The starting point was a 94-residue minibinder aimed at putative enoyl-CoA hydratase 1. Enzymes of this family add water across the double bond of enoyl-CoA thioesters. Everything below, the structures as well as the verdicts on binding, came out of computation, and nothing was measured at the bench.

Target: MANKIVPKDELVNYIGTKVEPTGWYEVTQERINEFAHCTGDNYFMHVDVEKAKKTDLGGTIAHGLLTLSLTPYLMHNFPVPENMPHGLNYGYDKVRFLAPVRTGKRVRMHGVVQDVHWKDEHNCKFKVGVTVEIEGEEKPALYAEWILYYETVD

Starting design: GEREEIIELLFDLIDLIEARKDELDEIIATQLDVALDELLDAIYFDDYDELEKILEDLIKAVKKSDSGGSAEIIKEIMKRLAEFLEKVKEFKNQ

In silico complex, binder last:
Amino acid sequence: MANKIVPKDELVNYIGTKVEPTGWYEVTQERINEFAHCTGDNYFMHVDVEKAKKTDLGGTIAHGLLTLSLTPYLMHNFPVPENMPHGLNYGYDKVRFLAPVRTGKRVRMHGVVQDVHWKDEHNCKFKVGVTVEIEGEEKPALYAEWILYYETVD
Amino acid sequence: GEREEIIELLFDLIDLIEARKDELDEIIATQLDVALDELLDAIYFDDYDELEKILEDLIKAVKKSDSGGSAEIIKEIMKRLAEFLEKVKEFKNQ
Repeated sequence: MANKIVPKDELVNYIGTKVEPTGWYEVTQERINEFAHCTGDNYFMHVDVEKAKKTDLGGTIAHGLLTLSLTPYLMHNFPVPENMPHGLNYGYDKVRFLAPVRTGKRVRMHGVVQDVHWKDEHNCKFKVGVTVEIEGEEKPALYAEWILYYETVD
Repeated sequence: GEREEIIELLFDLIDLIEARKDELDEIIATQLDVALDELLDAIYFDDYDELEKILEDLIKAVKKSDSGGSAEIIKEIMKRLAEFLEKVKEFKNQ
């Protein structure tokens, strides 16, 4: 997914700007099962359709961490500096799982740039508050204050 | 709906505070940070009575701590808090 390449000295000007989502992503049972297999988290609420149907949730739900792990995929139109061969996850200041994502629901993400900090000429911590929306639901799946580390070259 | 608006107001407030945190004195910044965590908790539990109480207490606390006059950011935050509180009261009264 494409992000917006901007001059390095202009990146700080994006603090406070909103980043709109571009589309919806469907969270299928198949995707949930793949995440369960990959992580070993096979708790029945995620993978046992018949047992999950008998709960108050009425069916399986995505792992909260699956939804968080989708954020790099859902990241669109975020400003990134020019001449950046790679960025890395640095951390999070806050993560809150606010509502379950039921199997078959679609999600998308919007963000707001919260901070841009250049440690030196080539090293930047970029903080964005991200919200993962659930289509048709008022409460988002999660809110996170995501810190990316951008390394640039000349 | 109105619930969606309340949630949007919360996250707009969080983003404003976090983007401009270095413009706030340490006491006010700490009060806001604690309150934001409490507001997120109230949203998680759908506790609109608690949401209203947190907002009322926060407005009072920020006013009391703003002893040096009102900086531009404090005026903006107080405006957002008042709007947020009013919307929560309207939602509760349906």

The starting design is mostly helical and rich in acidic residues. Its modelled placement on the target was too uncertain to trust, so no contacts could be assigned to it. It served as the first incumbent. Each candidate below was made from the incumbent of the moment, and a candidate took over that role only where the text says so.

### Candidate 1: Y44F

Y44 sits in the binder's helix 2. The replacement, Y44F, removed a hydroxyl and kept the aromatic ring. With the incumbent's pose unsettled, what Y44 touched was unknown.

By the model, the candidate was about as likely to bind as the incumbent, which stayed in place. The new pose was no clearer, so F44 had no reliable contacts either. The two side chains differ only by that hydroxyl, which may be why little changed.

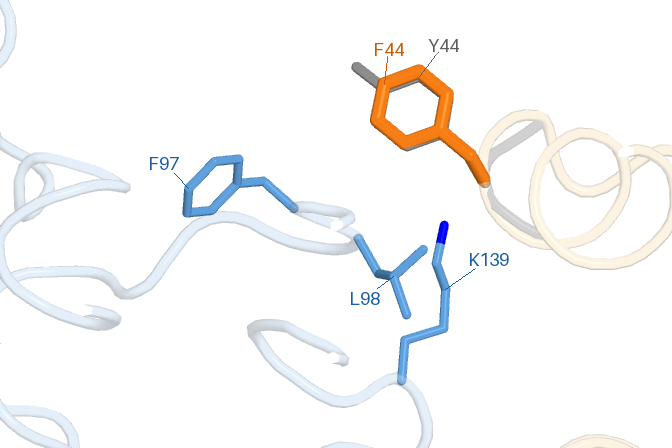
Y44F with the old side chain in gray, the new one in orange and target residues F97, L98 and K139 in blue. The close-ups each come from a single predicted structure, whose polar contacts are dashed; only those that persist from model to model count as bonds in the text.

### Candidate 2: R3K

R3 lies near the start of helix 1. R3K exchanged one positively charged side chain for another. Again, the incumbent offered no dependable contacts for the old residue.

The model saw no real difference in the likelihood of binding, and the incumbent was kept. K3 had no trustworthy placement on the target. Retaining the positive charge probably made this a mild change.

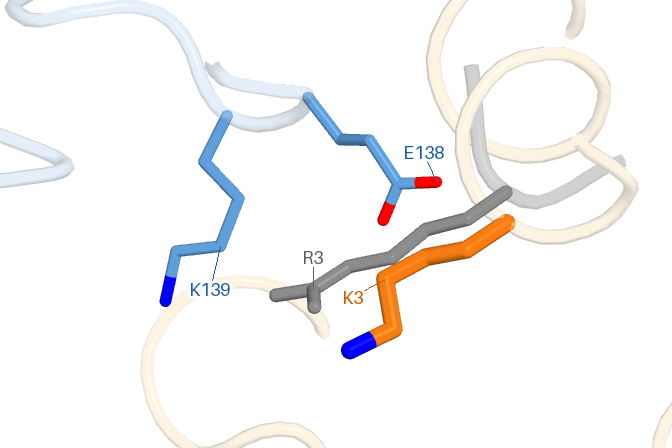
R3K, shown with target residues E138 and K139.

### Candidate 3: R3Y

The same position was tried with an aromatic residue. R3Y gave up the positive charge for a bulky ring, while the contacts of R3 itself were still unresolved.

This candidate was less likely to bind, by the model, and R3 was retained. The pose remained uncertain, so the contacts do not explain the drop.

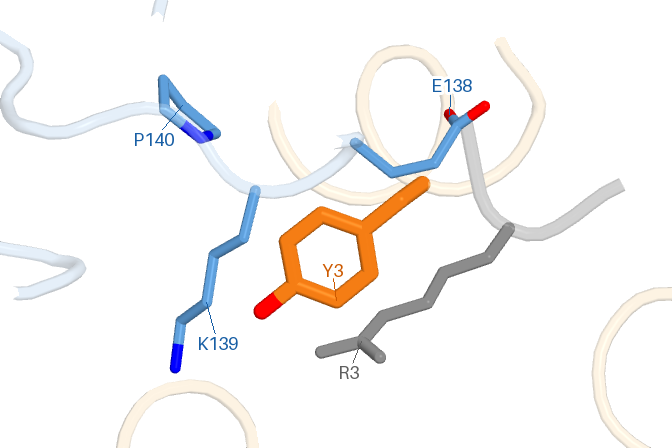
R3Y, shown with target residues E138, K139 and P140.

### Candidate 4: E4K

One position further along helix 1, E4K reversed a charge from negative to positive. What E4 had touched was unknown, for the same reason as before.

The candidate was more likely to bind, by the model, and became the incumbent. Its pose could now be read: K4 formed a salt bridge with the target's E133 and lay against the target's E138. The likely reason is charge, since a lysine suits this acidic patch and a glutamate would be repelled by it.

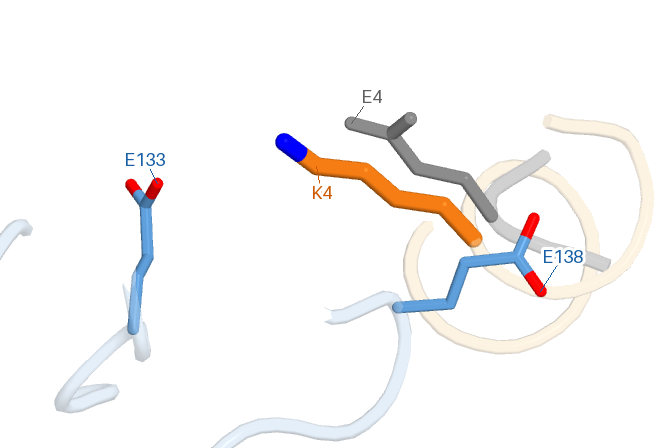
E4K, shown with target residues E133 and E138.

### Candidate 5: K4Q

K4Q kept a polar side chain at the new lysine's position but removed its charge. In the incumbent, K4 paired with the target's E133 and rested against E138.

The model rated the two designs about equally likely to bind, so K4 stayed. Q4 kept its contact with E138 but lost the salt bridge, while F11 of the binder gained a contact with the target's T131. The salt bridge therefore seems not to be essential; having no negative charge here may matter more.

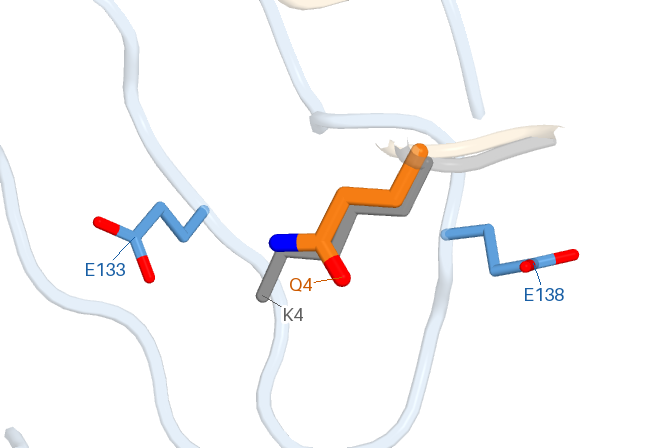
K4Q, shown with target residues E133 and E138.

### Candidate 6: K4Y

K4Y put an aromatic ring in the same place. It was made from the incumbent in which K4 bridged to E133 and touched E138.

By the model, this one was less likely to bind, and the incumbent held. The placement became unreliable, leaving no contacts to assign to Y4. Loss of charge alone is a poor explanation, because glutamine lost it too without a penalty.

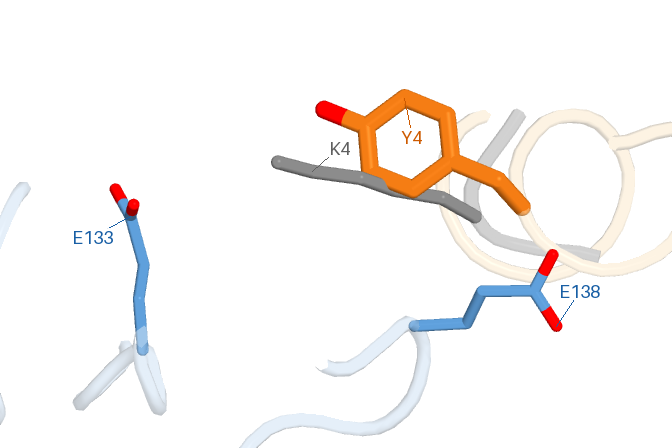
K4Y, shown with target residues E133 and E138.

### Candidate 7: F11I

F11 sits about three helical turns into the binder, on helix 1. It lay against the target's L98, P140 and Y143. F11I replaced the aromatic ring with a smaller, branched greasy side chain.

The candidate was more likely to bind, by the model, and was carried forward. I11 touched only Y143, while L40 on the binder's helix 2 picked up a contact with L98. The replaced side chain made fewer contacts than before, so a contact count does not account for the gain.

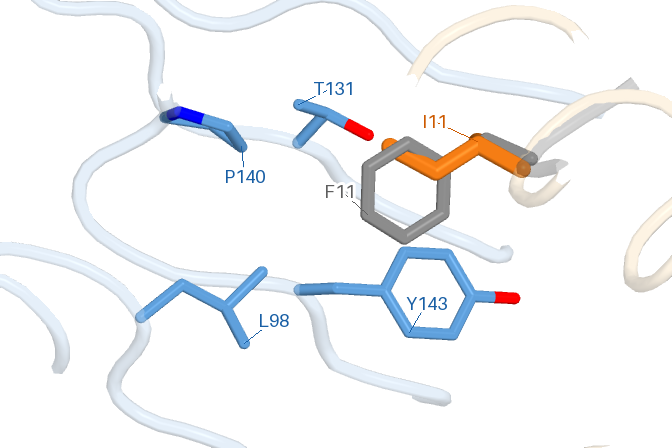
F11I, shown with target residues L98, T131, P140 and Y143.

### Candidate 8: I11N

I11N tested a polar amide at the same position, where I11 rested against the target's Y143.

Here the model's verdict was much less likely to bind, and I11 was kept. No dependable pose was left, so N11 had no contacts to report. A polar side chain probably suits this greasy position badly.

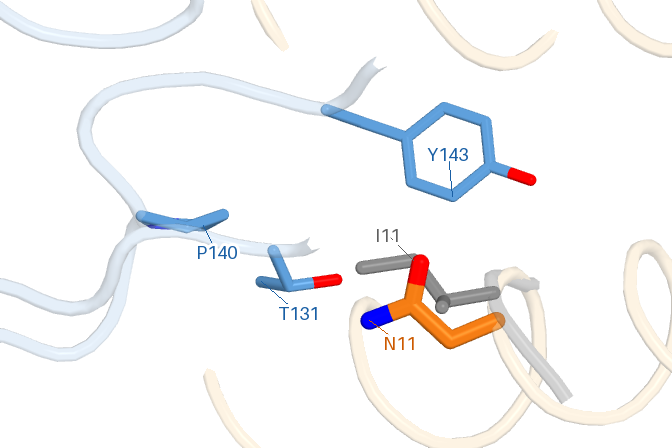
I11N, with the variant laid onto the earlier design's pose, shown with target residues T131, P140 and Y143.

### Candidate 9: I14V

I14, one turn after I11 on helix 1, also lay against the target's Y143. I14V shortened it by a single carbon.

For so small a trim, the fall was large: the candidate was much less likely to bind, by the model, and was dropped. V14 still touched Y143, but L40 of the binder lost its contact with L98. Reduced greasy bulk may be part of the cause, though it hardly explains the size of the effect.

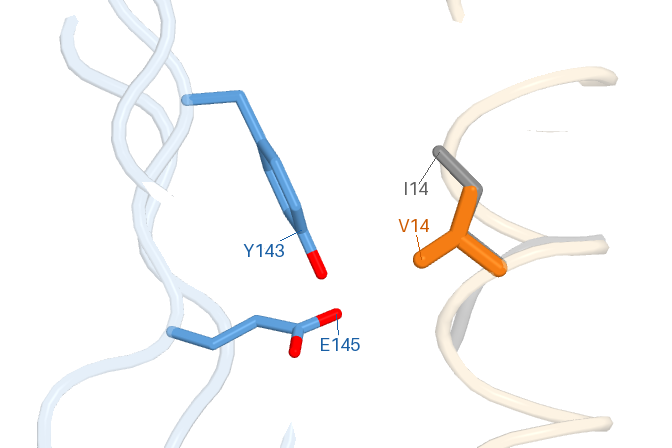
I14V, shown with target residues Y143 and E145.

### Candidate 10: R3V

Position 3 came up again, now with a readable pose. R3 formed a salt bridge with the target's E138 and lay against it. R3V replaced that long cation with a short, greasy side chain.

By the model, the candidate was more likely to bind, and it became the incumbent. V3 still rested against E138, and its backbone now hydrogen-bonded to that residue, as did the backbone of K4. Elsewhere the binder lost two contacts, D37's salt bridge with K94 and L40's contact with L98. New backbone bonds may have offset the lost charge pairing, but the contacts do not settle it.

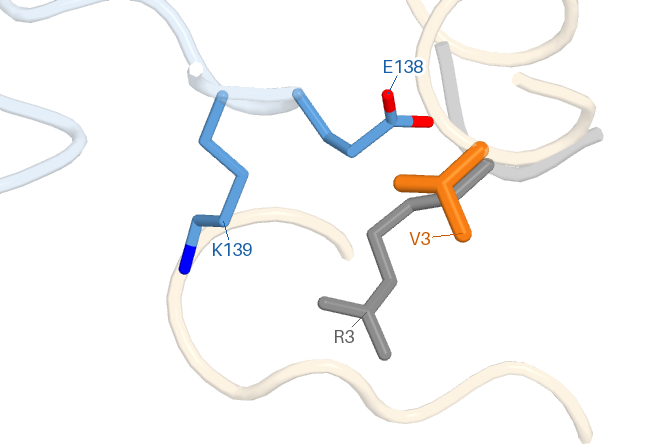
R3V, shown with target residues E138 and K139.

### Candidate 11: G1M

G1, in the loop at the binder's very start, made a backbone hydrogen bond to the target's E138. G1M gave this position a long, greasy side chain.

The model considered the candidate less likely to bind, and G1 stayed. M1 had no lasting contact with the target, and E2 of the binder came close to E138, negative beside negative. L40 regained its contact with L98. The lost hydrogen bond and the new repulsion probably both counted against it.

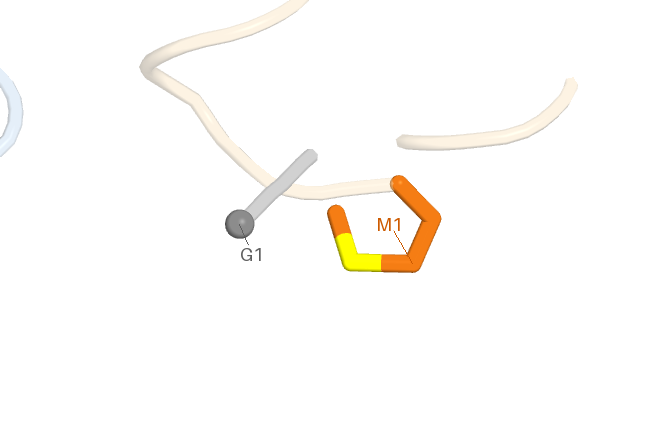
G1M, with the old binder laid onto the new pose; no target residue is close enough to be drawn.

### Candidate 12: V3I

V3I added one carbon to the valine at position 3, whose backbone bonded to the target's E138 and whose side chain lay against it.

The two designs were about equally likely to bind, by the model, and the incumbent remained. I3 made the same contacts as V3. The similar size and greasy character of the two residues fit that result.

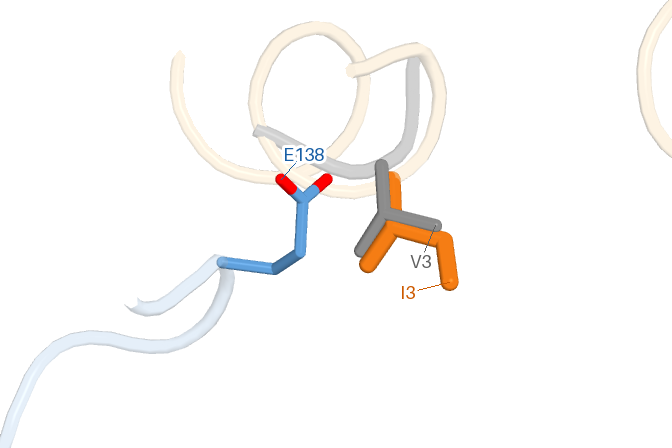
V3I, shown with target residue E138.

### Candidate 13: D46E

D46 sits in the loop after the binder's helix 2, in a salt bridge with the target's K139. D46E kept the negative charge on a longer side chain.

The candidate was less likely to bind, by the model, and was not carried forward. E46 held its salt bridge with K139, but I43 of the binder lost its backbone hydrogen bond to that same lysine. D37 regained its salt bridge with K94. With the charge unchanged, the extra length is the probable source of trouble.

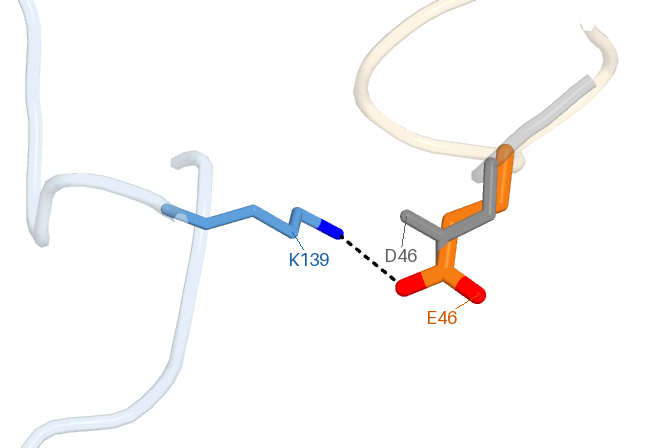
D46E, shown with target residue K139.

### Candidate 14: I14T

I14T returned to the isoleucine beside the target's Y143 and offered a smaller side chain carrying a hydroxyl.

It was less likely to bind, by the model, so I14 was kept. T14 still touched Y143, and the binder even gained D37's salt bridge with K94 and L40's contact with L98. As with valine, the probable cost was greasy bulk.

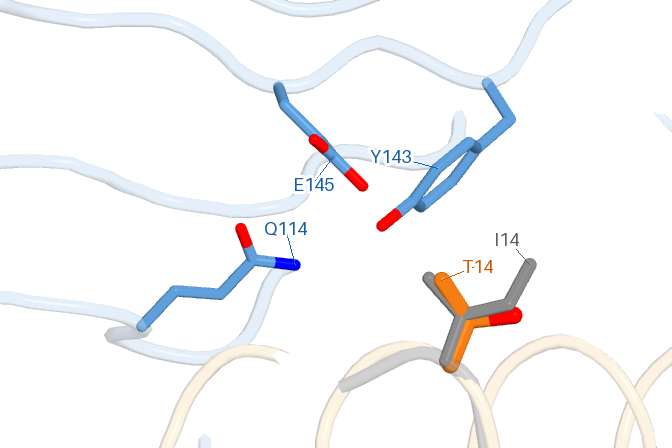
I14T, shown with target residues Q114, Y143 and E145.

### Candidate 15: D15N

Next to I14 on helix 1, D15 lay against the target's V112 and hydrogen-bonded to Q114 and Y143. D15N exchanged its charged carboxylate for a neutral amide of nearly the same size.

The model made this candidate more likely to bind, and it became the incumbent. N15 kept its contacts with V112 and Q114 but lost the hydrogen bond to Y143. D37 again paired with K94, and L40 again met L98. One possible reason is that a neutral amide is easier to shield from water than a charged group.

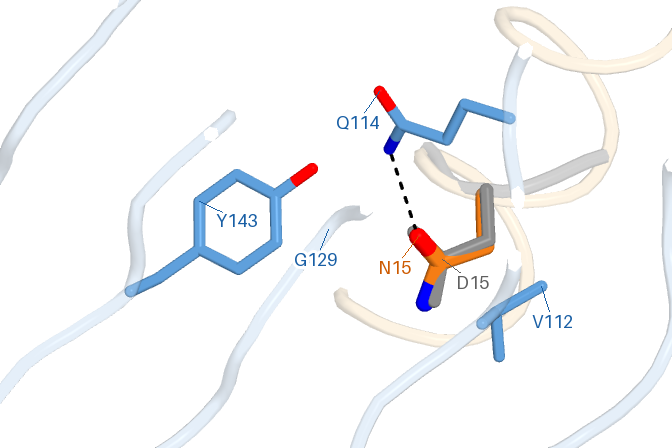
D15N, shown with target residues V112, Q114, G129 and Y143.

### Candidate 16: F91Y

F91 is in helix 4, near the binder's far end, and had no lasting contact with the target. F91Y added a hydroxyl to its ring.

Binding was about as likely as before, by the model, and the incumbent was unchanged. Y91 did not reach the target either, which fits the flat result.

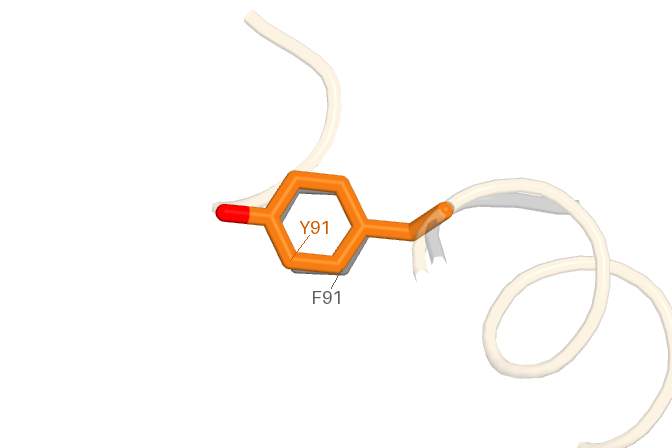
F91Y; no target residue is close enough to be drawn.

### Candidate 17: I7A

I7, on helix 1, lay against the target's K139 and P140. I7A cut it back to a single methyl group.

The candidate came out about as likely to bind, by the model, and I7 was retained. A7 made only slight contact with E138 and P140. The bulk of the isoleucine thus appears to contribute little here.

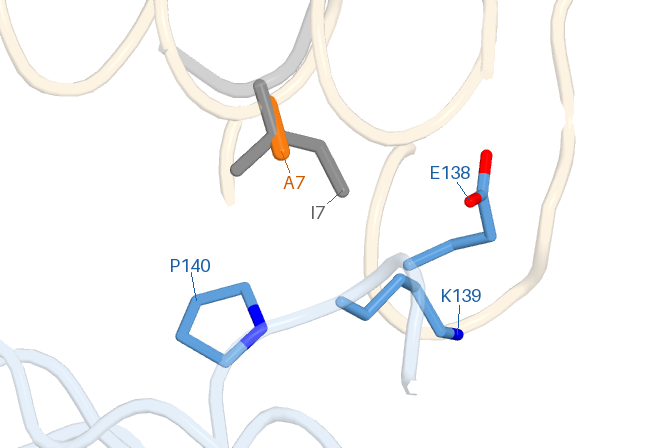
I7A, shown with target residues E138, K139 and P140.

### Candidate 18: A19V + E38K

This candidate carried two replacements. A19, on helix 1, made only light contact with the target's I15, G16, V113 and Q114; A19V enlarged it. E38, on helix 2, had no lasting contact, and E38K reversed its charge.

Together they made the design more likely to bind, by the model, and it became the incumbent. V19 lay against G16, while K38 still met nothing on the target. K21 of the binder now sat near the target's K127, a pairing of like charges. Added greasy surface at position 19 may have helped, but the two replacements were never separated, so neither can be credited alone.

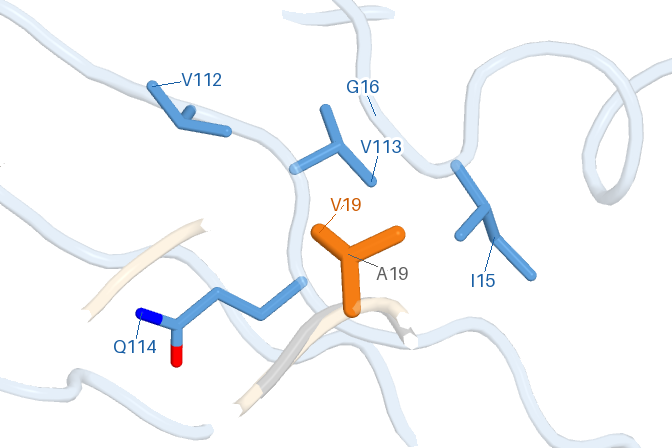
A19V, shown with target residues I15, G16, V112, V113 and Q114.

### The design at the end

The last incumbent was the best overall: R3V + E4K + F11I + D15N + A19V + E38K relative to the start. By the model, it was much more likely to bind than the starting design, and its predicted pose was confident.

Final design: GEVKEIIELLIDLINLIEVRKDELDEIIATQLDVALDKLLDAIYFDDYDELEKILEDLIKAVKKSDSGGSAEIIKEIMKRLAEFLEKVKEFKNQ

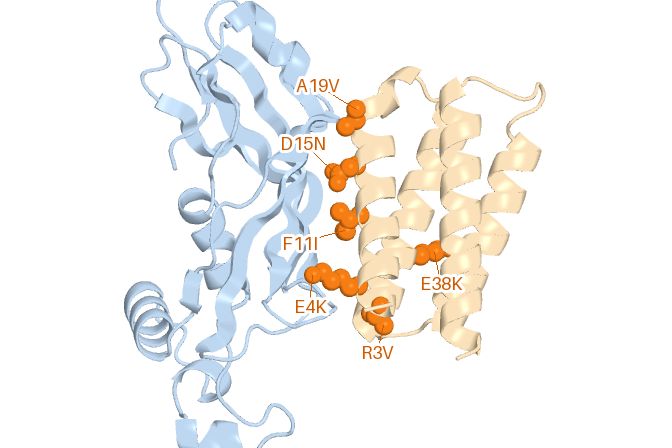
The whole final complex, with the target in pale blue, the binder in pale orange and the side chains that differ from the start as orange spheres.

### What this target wants from a binder

The predictions favored a binder whose helix 1 runs along the target, supported by helix 2 and the loop after it. At the start of helix 1, the target presents E133 and E138. Position 4 did better with lysine than with glutamate, and glutamine served about as well as lysine; tyrosine did worse. Position 3 favored valine, with isoleucine equivalent, so a positive charge was not required there. G1 was better left as glycine than changed to methionine.

Further along, the target's Y143 called for greasy side chains. Isoleucine did best of those tried at position 11, ahead of phenylalanine and far ahead of asparagine. Position 14 also favored isoleucine, and even trimming it to valine was costly. Position 15, beside the target's V112 and Q114, favored neutral asparagine over aspartate.

The target's basic residues suit acidic partners. In the final model, E18 paired with K127, D37 with R96 and D46 with K139. Only D46 was tested, and there the shorter aspartate beat glutamate. L40 and Y44 also met L98 in that model; Y44F changed little, though it was tried before the pose was clear.

Positions 7 and 91 tolerated their replacements. Valine at 19 and lysine at 38 are worth keeping as a pair until each is tried alone. The things to avoid, on these predictions, are negative charge facing E133 and E138, a polar side chain at position 11, and lost bulk at position 14.